Designing a nanobody against V-type ATP synthase subunit F

The target is subunit F of a bacterial V-type ATP synthase, or possibly one domain of it.

Target sequence: MKMRVVGDKLSLQLYQLAGISGESPEEADEIVAAIDRFTAEPEVGVVLVTSSRVSKIGGRFNSYLERKKLPVVLQIPDFYDKQGGTDKIRKYLQKTLGIRM

Starting nanobody: QVQLVESGGGLVQAGDSLRLSCAASGLVSGILVMGWFRQAPGREREFVASINVYSGRTYGTDSVKGRFAISRDNAKNTMYLQMNSLKPEDTAVYYCAALVLLSNGRLELYWGQGTQVTVSS

Predicted structure:
């Protein structure tokens, strides 16, 4: 199962270092297009969308939250905004990067 | 603080090889991952490759797969990017990056100044 990220540029770079592919579109239509492409990919189980990108598409994000099948689309905080904001994803990155605390 | 210094860039012909180095200094004990990004003129900085400091696991973007290899000398805190079969589209400034766990528990991303790689046809 693969993960994809749609996020701000800084968050994307951090996820890329950990081996998670994604895009950093700026405009609302591009953000929706990226999420749609990733949800259509075989083997993708999770699409992460950071808060700064969710806010740009506003209510258009609601349809993704209502999905009843894989992939799951999740809103997460921008990584640098709060280091502990999305504890599960942060812990995943720390574990993937070798932090055993 | 962590300081990152790239070296090994230059002007080469298509098909040539180059080896980039990134030496890390300062408070290096917190480095978790080192990697390379590149930025061609007029384009956004893009991920190239990374290496996990503890496991040695590597990742690389598809466009360089099979041509570039990342490695690290733990004793010297130096990361390398071996670039083979270079193409004109590999022309870019190559930036070293390091993801560091700080003493306050925060993760921080540090960048080098960049080294120019130019591949002529």
């Amino acid at each position: 199962m693969k993960m994809r990220v749609v996020g701000d540029k800084l968050s994307l770079q951090l996820y890329q270092l950990a081996g998670i592919s994604g895009e950093s579109p700026e405009e609302a239509d591009e953000i929706v297009a990226a999420i749609d492409r990733f949800t259509a990919e075989p083997e993708v189980g999770v699409v992460l969308v950071t808060s700064s990108r969710v806010s740009k598409i506003g209510g258009r994000f609601n349809s993704y939250l209502e999905r009843k099948k894989l992939p799951v689309v999740l809103q997460i905080p921008d990584f640098y905004d709060k280091q502990g904001g999305t504890d599960k994803i942060r812990k995943y990155l720390q574990k993937t990067l070798g932090i055993r605390m | 603080q962590v300081q990152l210094v790239e070296s090994g860039g230059g002007l080469v012909q298509a098909g040539d090889s180059l080896r980039l180095s990134c030496a890390a200094s300062g408070l290096v004990s917190g480095i978790l991952v080192m990697g390379w990004f590149r930025q061609a003129p007029g384009r956004e900085r893009e991920f190239v490759a990374s290496i996990n400091v503890y496991s040695g696991r590597t990742y690389g973007t598809d466009s360089v797969k099979g041509r570039f290899a990342i490695s690290r000398d733990n004793a010297k805190n130096t990361m390398y990017l071996q670039m083979n079969s270079l193409k004109p589209e590999d022309t870019a400034v190559y930036y070293c990056a390091a993801l560091v766990l700080l003493s306050n528990g925060r993760l921080e991303l540090y960048w080098g100044q960049g080294t120019q790689v130019t591949v002529s046809s």

The target's site combines helical residues from Lys9 to Ala18 and from Ile89 to Leu97 with loops around Gly19, Phe79 and Ile99. Numbering is sequential along each chain, without an antibody scheme. All structures and binding effects here are computed predictions, not measurements. Each candidate carries swaps in the binder and is compared with the running best, initially the starting nanobody.

1. Q: Are Val33→Met, Gly105→Ser and Leu109→Thr bad news for binding?
A: Yes, predicted binding suffers badly. Val33 in CDR1 rests against the target's Leu17 and Leu97, while in CDR3 Leu109 grazes the target and Gly105 makes no lasting contact. The candidate finds no reliable placement, so no single swap can be blamed.

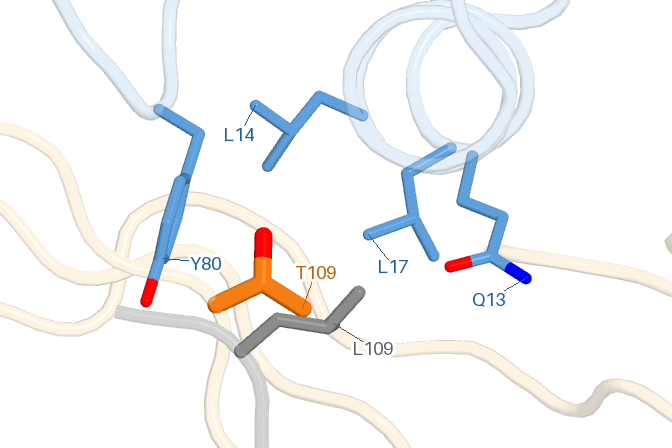
Leu109→Thr near the target's Gln13, Leu17 and Tyr80, with the old side chain gray, the new one orange and target residues blue. These views use one predicted model apiece and draw its polar contacts as dashes; some don't hold up in repeat predictions, and the text doesn't count them.

2. Q: Do Val33→Arg, Gly35→Arg and Gly105→Asn push affinity up or down?
A: Far down, in the prediction, with no credible complex. Binder positions 33 and 35, both in CDR1, face the target's Leu17, a greasy surface that probably accommodates two long, charged side chains poorly.

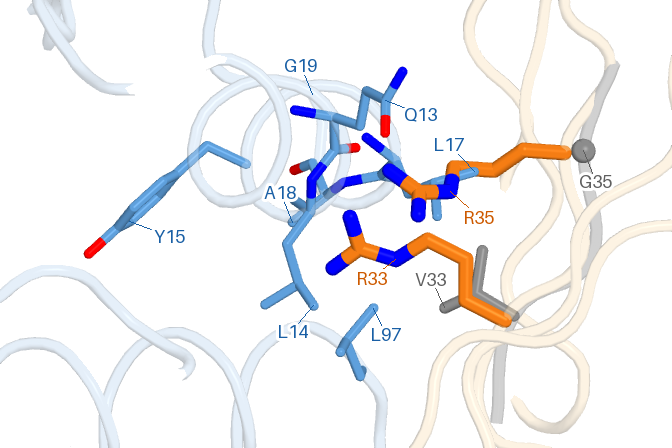
Val33→Arg and Gly35→Arg, overlaid on the earlier pose, near the target's Leu17, Ala18 and Leu97.

3. Q: Will Val33→Ile and Tyr54→His let the binder engage the target more strongly?
A: Yes, more strongly, as modelled. Ile33 keeps the target's Leu17 and trades Leu97 for Ala18, while His54 in CDR2 gives up tyrosine's faint touch on the target's Gly98. Isoleucine's extra carbon may fill the nonpolar patch better, though the swaps are not separated here. This becomes the running best.

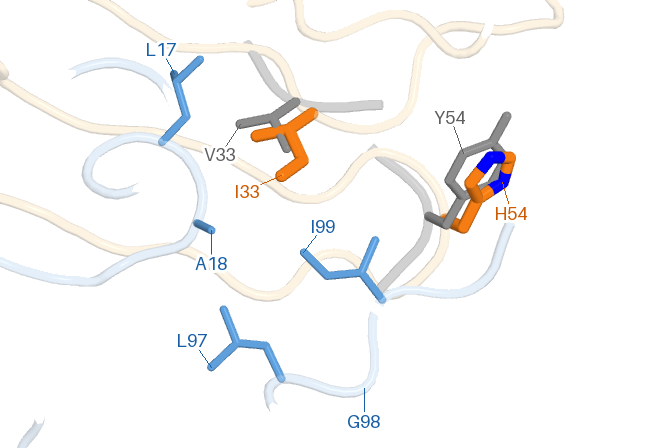
Val33→Ile and Tyr54→His with the target's Leu17, Ala18, Leu97 and Gly98.

4. Q: Weaker or stronger: the binder with Gly35→Gln, Gly105→Gln and Leu107→Met?
A: Much weaker, by prediction, and its position becomes uncertain. In the running best, Gly105's backbone hydrogen-bonds to the target's Arg90, and Leu107 in CDR3 lies against the target's Phe79, Thr86 and Arg90. Disturbing these contacts or crowding position 35 could be responsible.

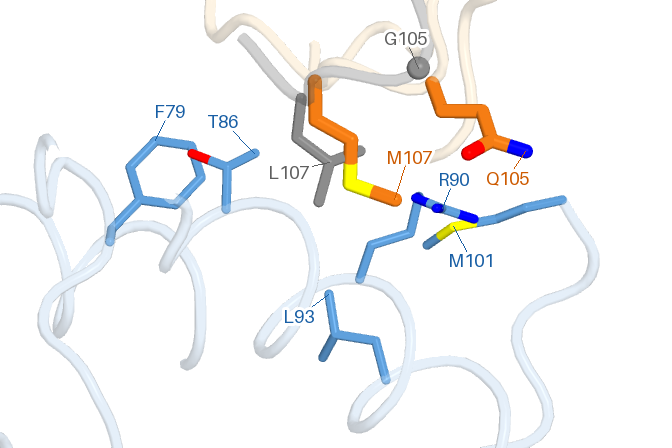
Leu107→Met and Gly105→Gln, overlaid on the earlier pose, near the target's Phe79, Thr86 and Arg90.

5. Q: What verdict would you give Gly35→Arg and Arg57→Ala?
A: Very unfavourable; predicted binding collapses and no dependable pose remains. Arg57 in CDR2 has no lasting contact to lose, so suspicion falls on position 35, where arginine probably lacks room beside the target's Leu17.

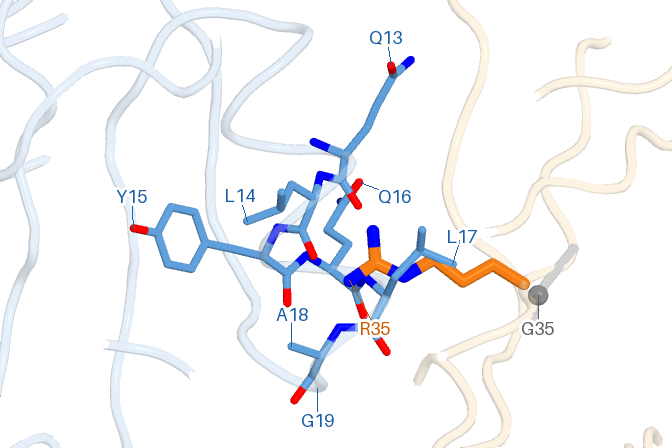
Gly35→Arg, overlaid on the earlier pose, near the target's Leu14, Leu17 and Ala18.

6. Q: Would Leu101→Asp, Gly105→Trp and Glu108→Val be a step backward?
A: No, the prediction is more like standing still. Trp105 replaces a backbone hydrogen bond with broad packing across the target's Arg90, Gln94, Leu97 and Met101. Elsewhere in CDR3, Asp101 loses most of leucine's packing, Val108 drops a hydrogen bond to the target's Tyr80, and Leu107 leaves the target's Arg90. Gains and losses may cancel, and the running best stays.

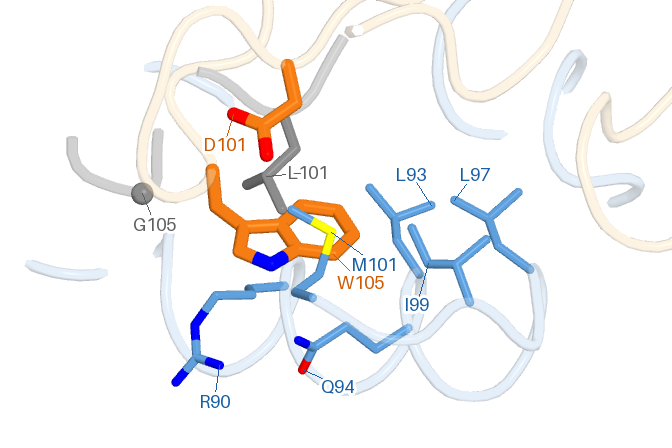
Gly105→Trp and Leu101→Asp with the target's Arg90, Gln94, Leu97 and Met101.

7. Q: Are Arg106→Ile and Leu109→Tyr bad news for binding?
A: Yes, predicted binding suffers heavily, with no convincing docking. Both CDR3 residues make only light contact beforehand, Arg106 with the target's Thr86 and Leu109 with its Gln13, Leu17 and Tyr80. Tyrosine may be too bulky there, but those contacts do not settle the cause.

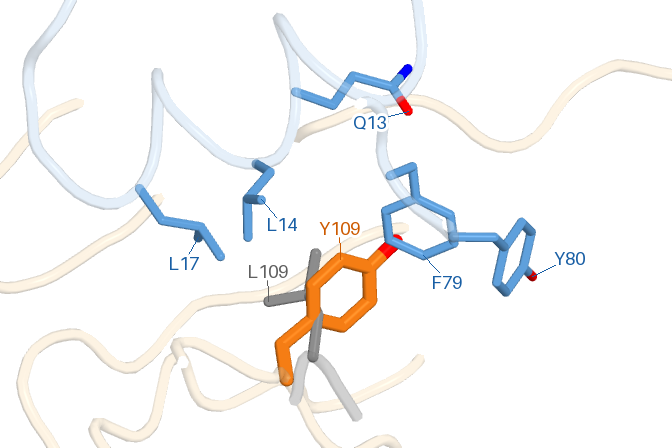
Leu109→Tyr near the target's Gln13, Leu17 and Tyr80.

8. Q: Do Asn52→Arg, Leu99→Val and Arg106→Gly push affinity up or down?
A: Up, as computed. Asn52 in CDR2 only brushes the target's Ile99, whereas the longer Arg52 hydrogen-bonds to the target's backbone at Ala18 and Arg100. Val99 in CDR3 keeps the target's Leu14 and adds Leu17, Gly106 stays peripheral, and Glu108 gains packing against the target's Tyr80. The credit cannot be divided, and all three swaps enter the running best.

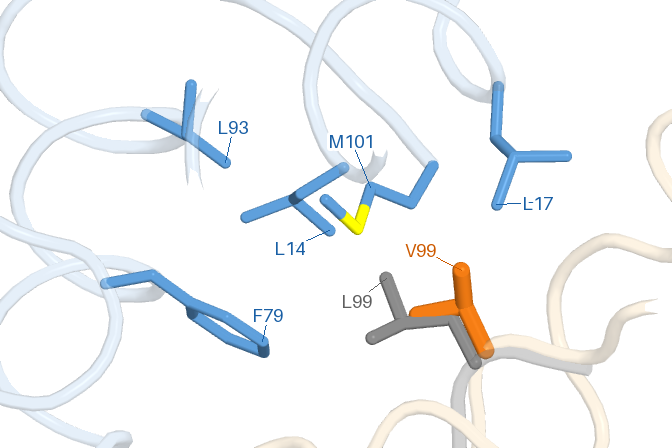
Leu99→Val with the target's Leu14, Leu17 and Phe79.

9. Q: Will Leu107→Ile and Glu108→Arg let the binder engage more strongly?
A: Yes, stronger binding is predicted. Ile107 keeps the target's Phe79 and Arg90 and reaches Leu93, but loses a backbone hydrogen bond to Thr86. Arg108 gives up the target's Tyr80 and only skims Phe79 and Asp81. Meanwhile Leu109 gains a backbone hydrogen bond to the target's Asp81, and Arg52 and His54 settle against its Ile99 and Arg100. The benefit may come from this wider reseating. Both swaps join the running best.

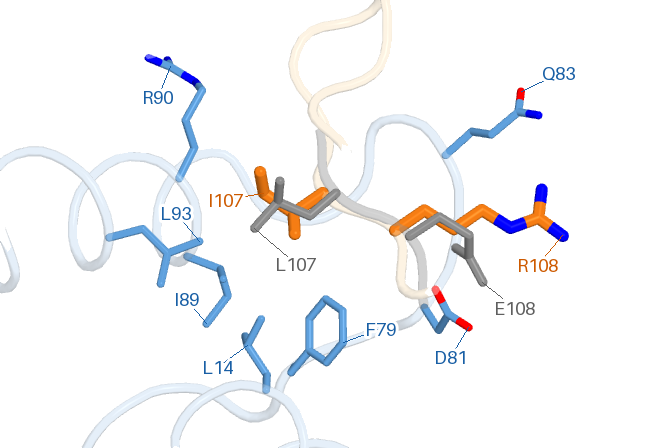
Leu107→Ile and Glu108→Arg with the target's Phe79, Asp81, Arg90 and Leu93.

10. Q: Weaker or stronger: the binder with Gly35→Tyr and Leu109→Tyr?
A: Far weaker, as modelled, with no settled binding mode. Gly35 sits by the target's Leu17, and Leu109 now leans on its Phe79. Either new ring could crowd the interface, and both positions have featured in earlier large losses.

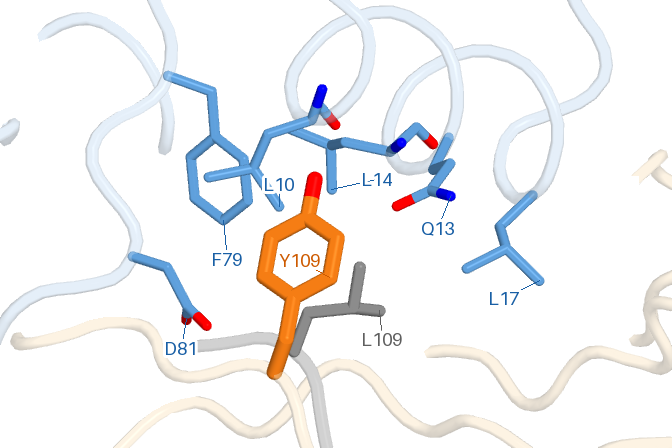
Leu109→Tyr, overlaid on the earlier pose, near the target's Leu17, Phe79 and Asp81.

11. Q: What verdict would you give Ser50→Tyr, Arg52→Phe and Leu102→Tyr?
A: Strongly unfavourable; predicted binding falls and the placement is unreliable. In CDR2, little Ser50 hydrogen-bonds to the target's backbone at Leu17, and Arg52 now does so at Ala18 and Leu97. Phenylalanine's side chain cannot make such bonds, and tyrosine probably overfills serine's space. Leu102 in CDR3 has just a glancing contact with the target's Gln83 to lose.

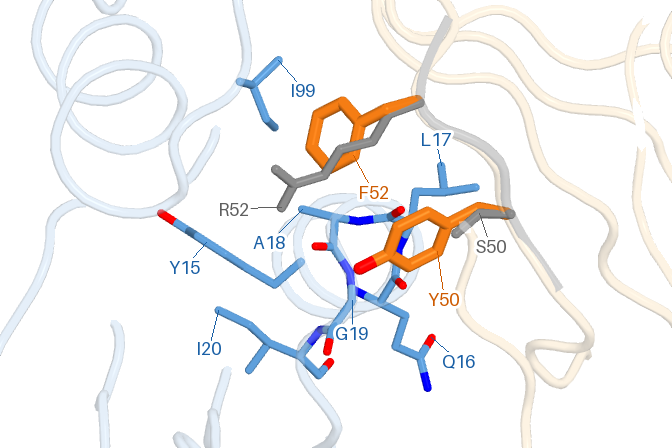
Arg52→Phe and Ser50→Tyr, overlaid on the earlier pose, near the target's Leu17, Ala18 and Ile99.

12. Q: Would Leu102→Ile and Gly106→Ser be a step backward?
A: No, predicted binding stands about still. Ile102 loses the touch on the target's Gln83, while Ser106 meets the target's Thr86 in place of a graze on Gly84. These edge positions seem to tolerate modest changes, and the running best stays.

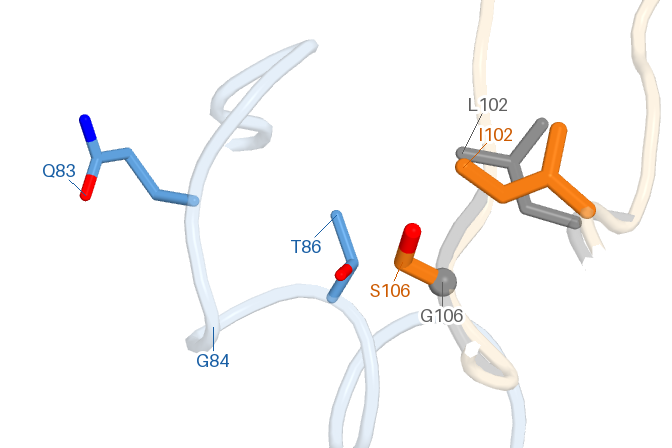
Gly106→Ser and Leu102→Ile with the target's Gln83, Gly84 and Thr86.

13. Q: Are Ile33→Val and Gly106→Ser bad news for binding?
A: Yes, predicted binding suffers greatly. The pose shifts: Val33 keeps the target's Leu17 but exchanges Ala18 and Ile99 for Leu97, and Ser106 makes no stable contact. The binder's Leu32 slides from the target's Met101 to Leu97, and its Arg52 leaves Leu97 and Ile99 for Thr96. Since candidate 12 tolerates Ser106, isoleucine's missing carbon is the likelier cause.

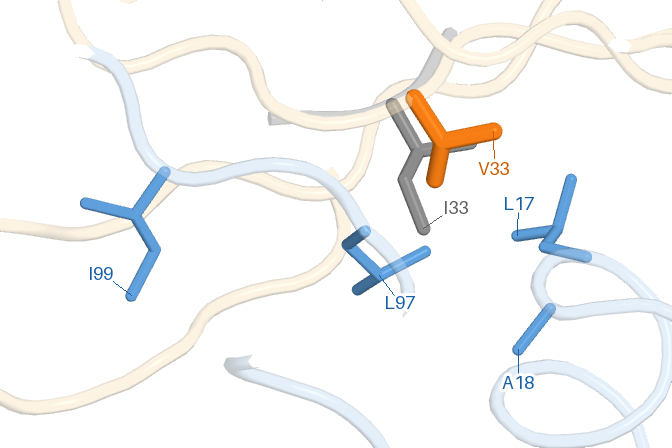
Ile33→Val with the target's Leu17, Ala18, Leu97 and Ile99.

14. Q: Do Tyr59→Leu and Gly105→Tyr push affinity up or down?
A: Down, in the prediction. Tyr59 in CDR2 covers the target's Ala18 and Gly19, but leucine reaches only Gly19. Tyr105 loses the backbone hydrogen bond to the target's Arg90 and merely brushes Thr86, without the broad packing tryptophan makes in candidate 6. Either loss could matter.

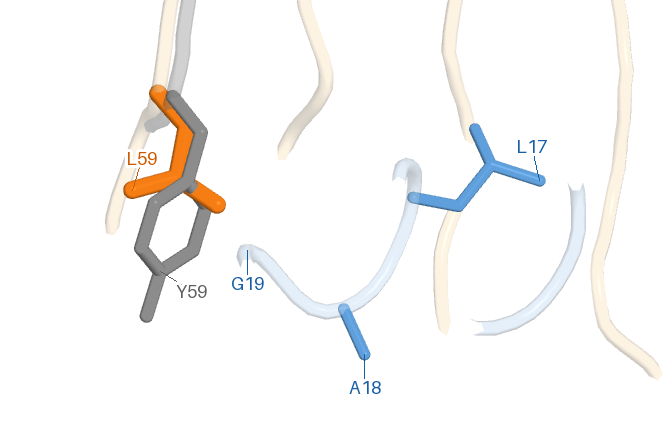
Tyr59→Leu with the target's Leu17, Ala18 and Gly19.

15. Q: Will Leu32→Ile, Gly35→Tyr and Val99→Thr let the binder engage more strongly?
A: No, far less strongly by prediction, and no trustworthy complex forms. Leu32 in CDR1 fits against the target's Ile99 and Met101. Threonine would put a hydroxyl where Val99 meets the target's oily Leu14 and Leu17, although filling position 35 might explain the loss by itself.

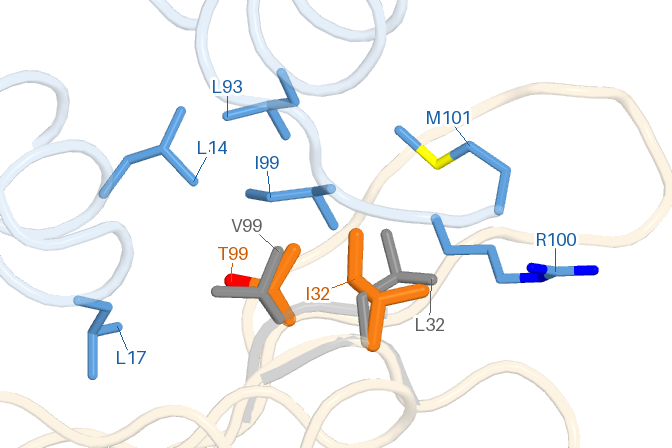
Leu32→Ile and Val99→Thr, overlaid on the earlier pose, near the target's Leu14, Leu17, Ile99 and Met101.

16. Q: Weaker or stronger: the binder with His54→Glu and Tyr59→Thr?
A: Weaker, as computed. Glu54 loses histidine's contact with the target's Arg100 despite the complementary charge, and Thr59 keeps Gly19 but not Ala18. The binder's Leu32, Arg52 and Ile107 also shed contacts. Both replacements of Tyr59 uncover the target's Ala18, suggesting that the flat ring is useful, though neither is tested alone.

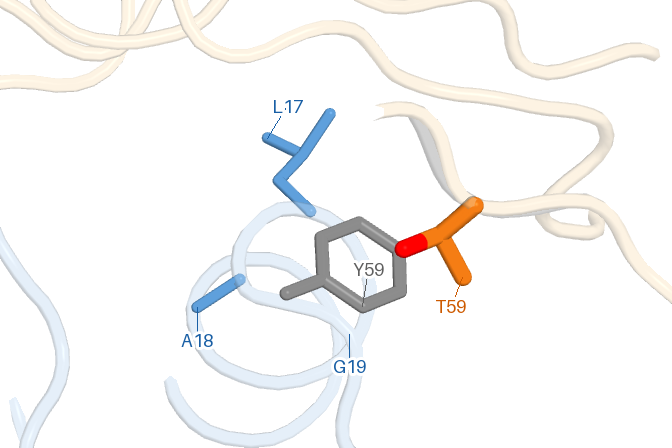
Tyr59→Thr with the target's Leu17, Ala18 and Gly19.

17. Q: What verdict would you give Asn104→Ser and Leu109→Asp?
A: Highly unfavourable; predicted binding plunges and the pose is left in doubt. Asn104 in CDR3 only skirts the target's Gln83 and Gly84. Asp109 is the likelier culprit, since it would set a negative charge against the target's Phe79 and near its acidic Asp81.

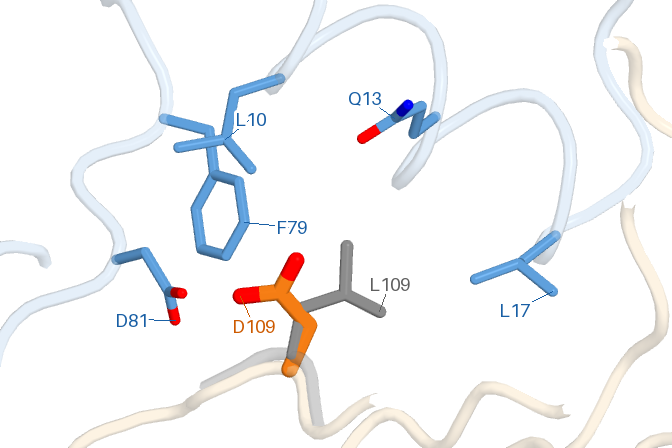
Leu109→Asp, overlaid on the earlier pose, near the target's Leu17, Phe79 and Asp81.

18. Q: Would Leu32→Phe, Val99→Trp and Gly105→Asp be a step backward?
A: Yes, predicted binding worsens sharply, with no clear docking. Large rings may not fit where Leu32 meets the target's Ile99 and Met101 or where Val99 meets its Leu14 and Leu17. Asp105 could also upset the backbone hydrogen bond to the target's Arg90.

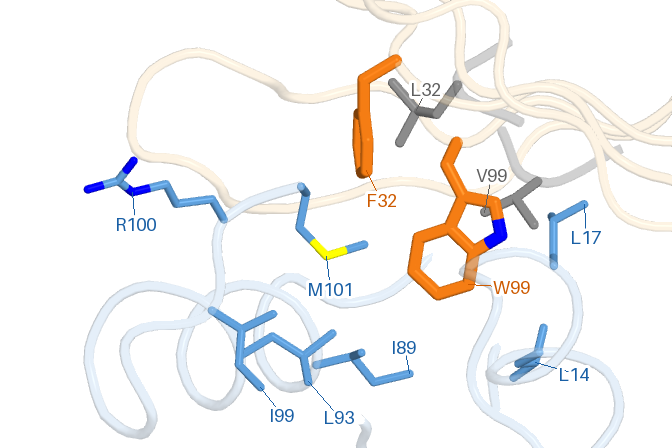
Val99→Trp and Leu32→Phe near the target's Leu14, Leu17, Ile99 and Met101.

The overall best is candidate 9, which has a confidently modelled interface and is predicted to bind far better than the start. It carries Val33→Ile, Asn52→Arg, Tyr54→His, Leu99→Val, Arg106→Gly, Leu107→Ile and Glu108→Arg.

Final sequence: QVQLVESGGGLVQAGDSLRLSCAASGLVSGILIMGWFRQAPGREREFVASIRVHSGRTYGTDSVKGRFAISRDNAKNTMYLQMNSLKPEDTAVYYCAAVVLLSNGGIRLYWGQGTQVTVSS

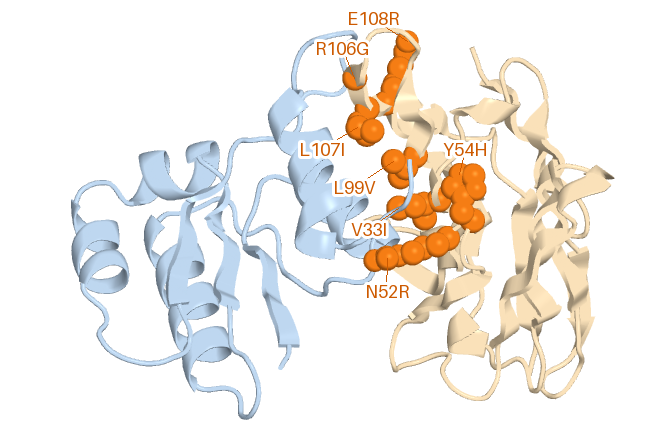
The final complex, with the target pale blue, the binder pale orange and side chains that differ from the start as orange spheres.

The predictions favor a close nonpolar fit around the target's Leu17, supplied by the binder's Ile33, Ala97 and Val99 and its framework Phe37 and Phe47. Also in the framework, Trp111 meets the target's Gln13 and Glu44 forms a salt bridge with Lys9. In CDR2, they favor small Ser50 and long Arg52 as hydrogen-bond donors to the target's backbone, with Tyr59's ring over the target's Ala18 and Gly19. Medium-sized aliphatic side chains at binder positions 32, 101, 107 and 109 cover the target's Phe79, Arg90, Leu93, Ile99 and Met101.

Because swaps come in groups, the cautions are inferences. Every candidate that replaces the binder's Gly35 or Leu109 fares far worse in the predictions, and none that replaces Gly105 improves. The predictions favor keeping those three, retaining isoleucine at 33, and avoiding added charge or bulky rings against the target's Leu14 and Leu17.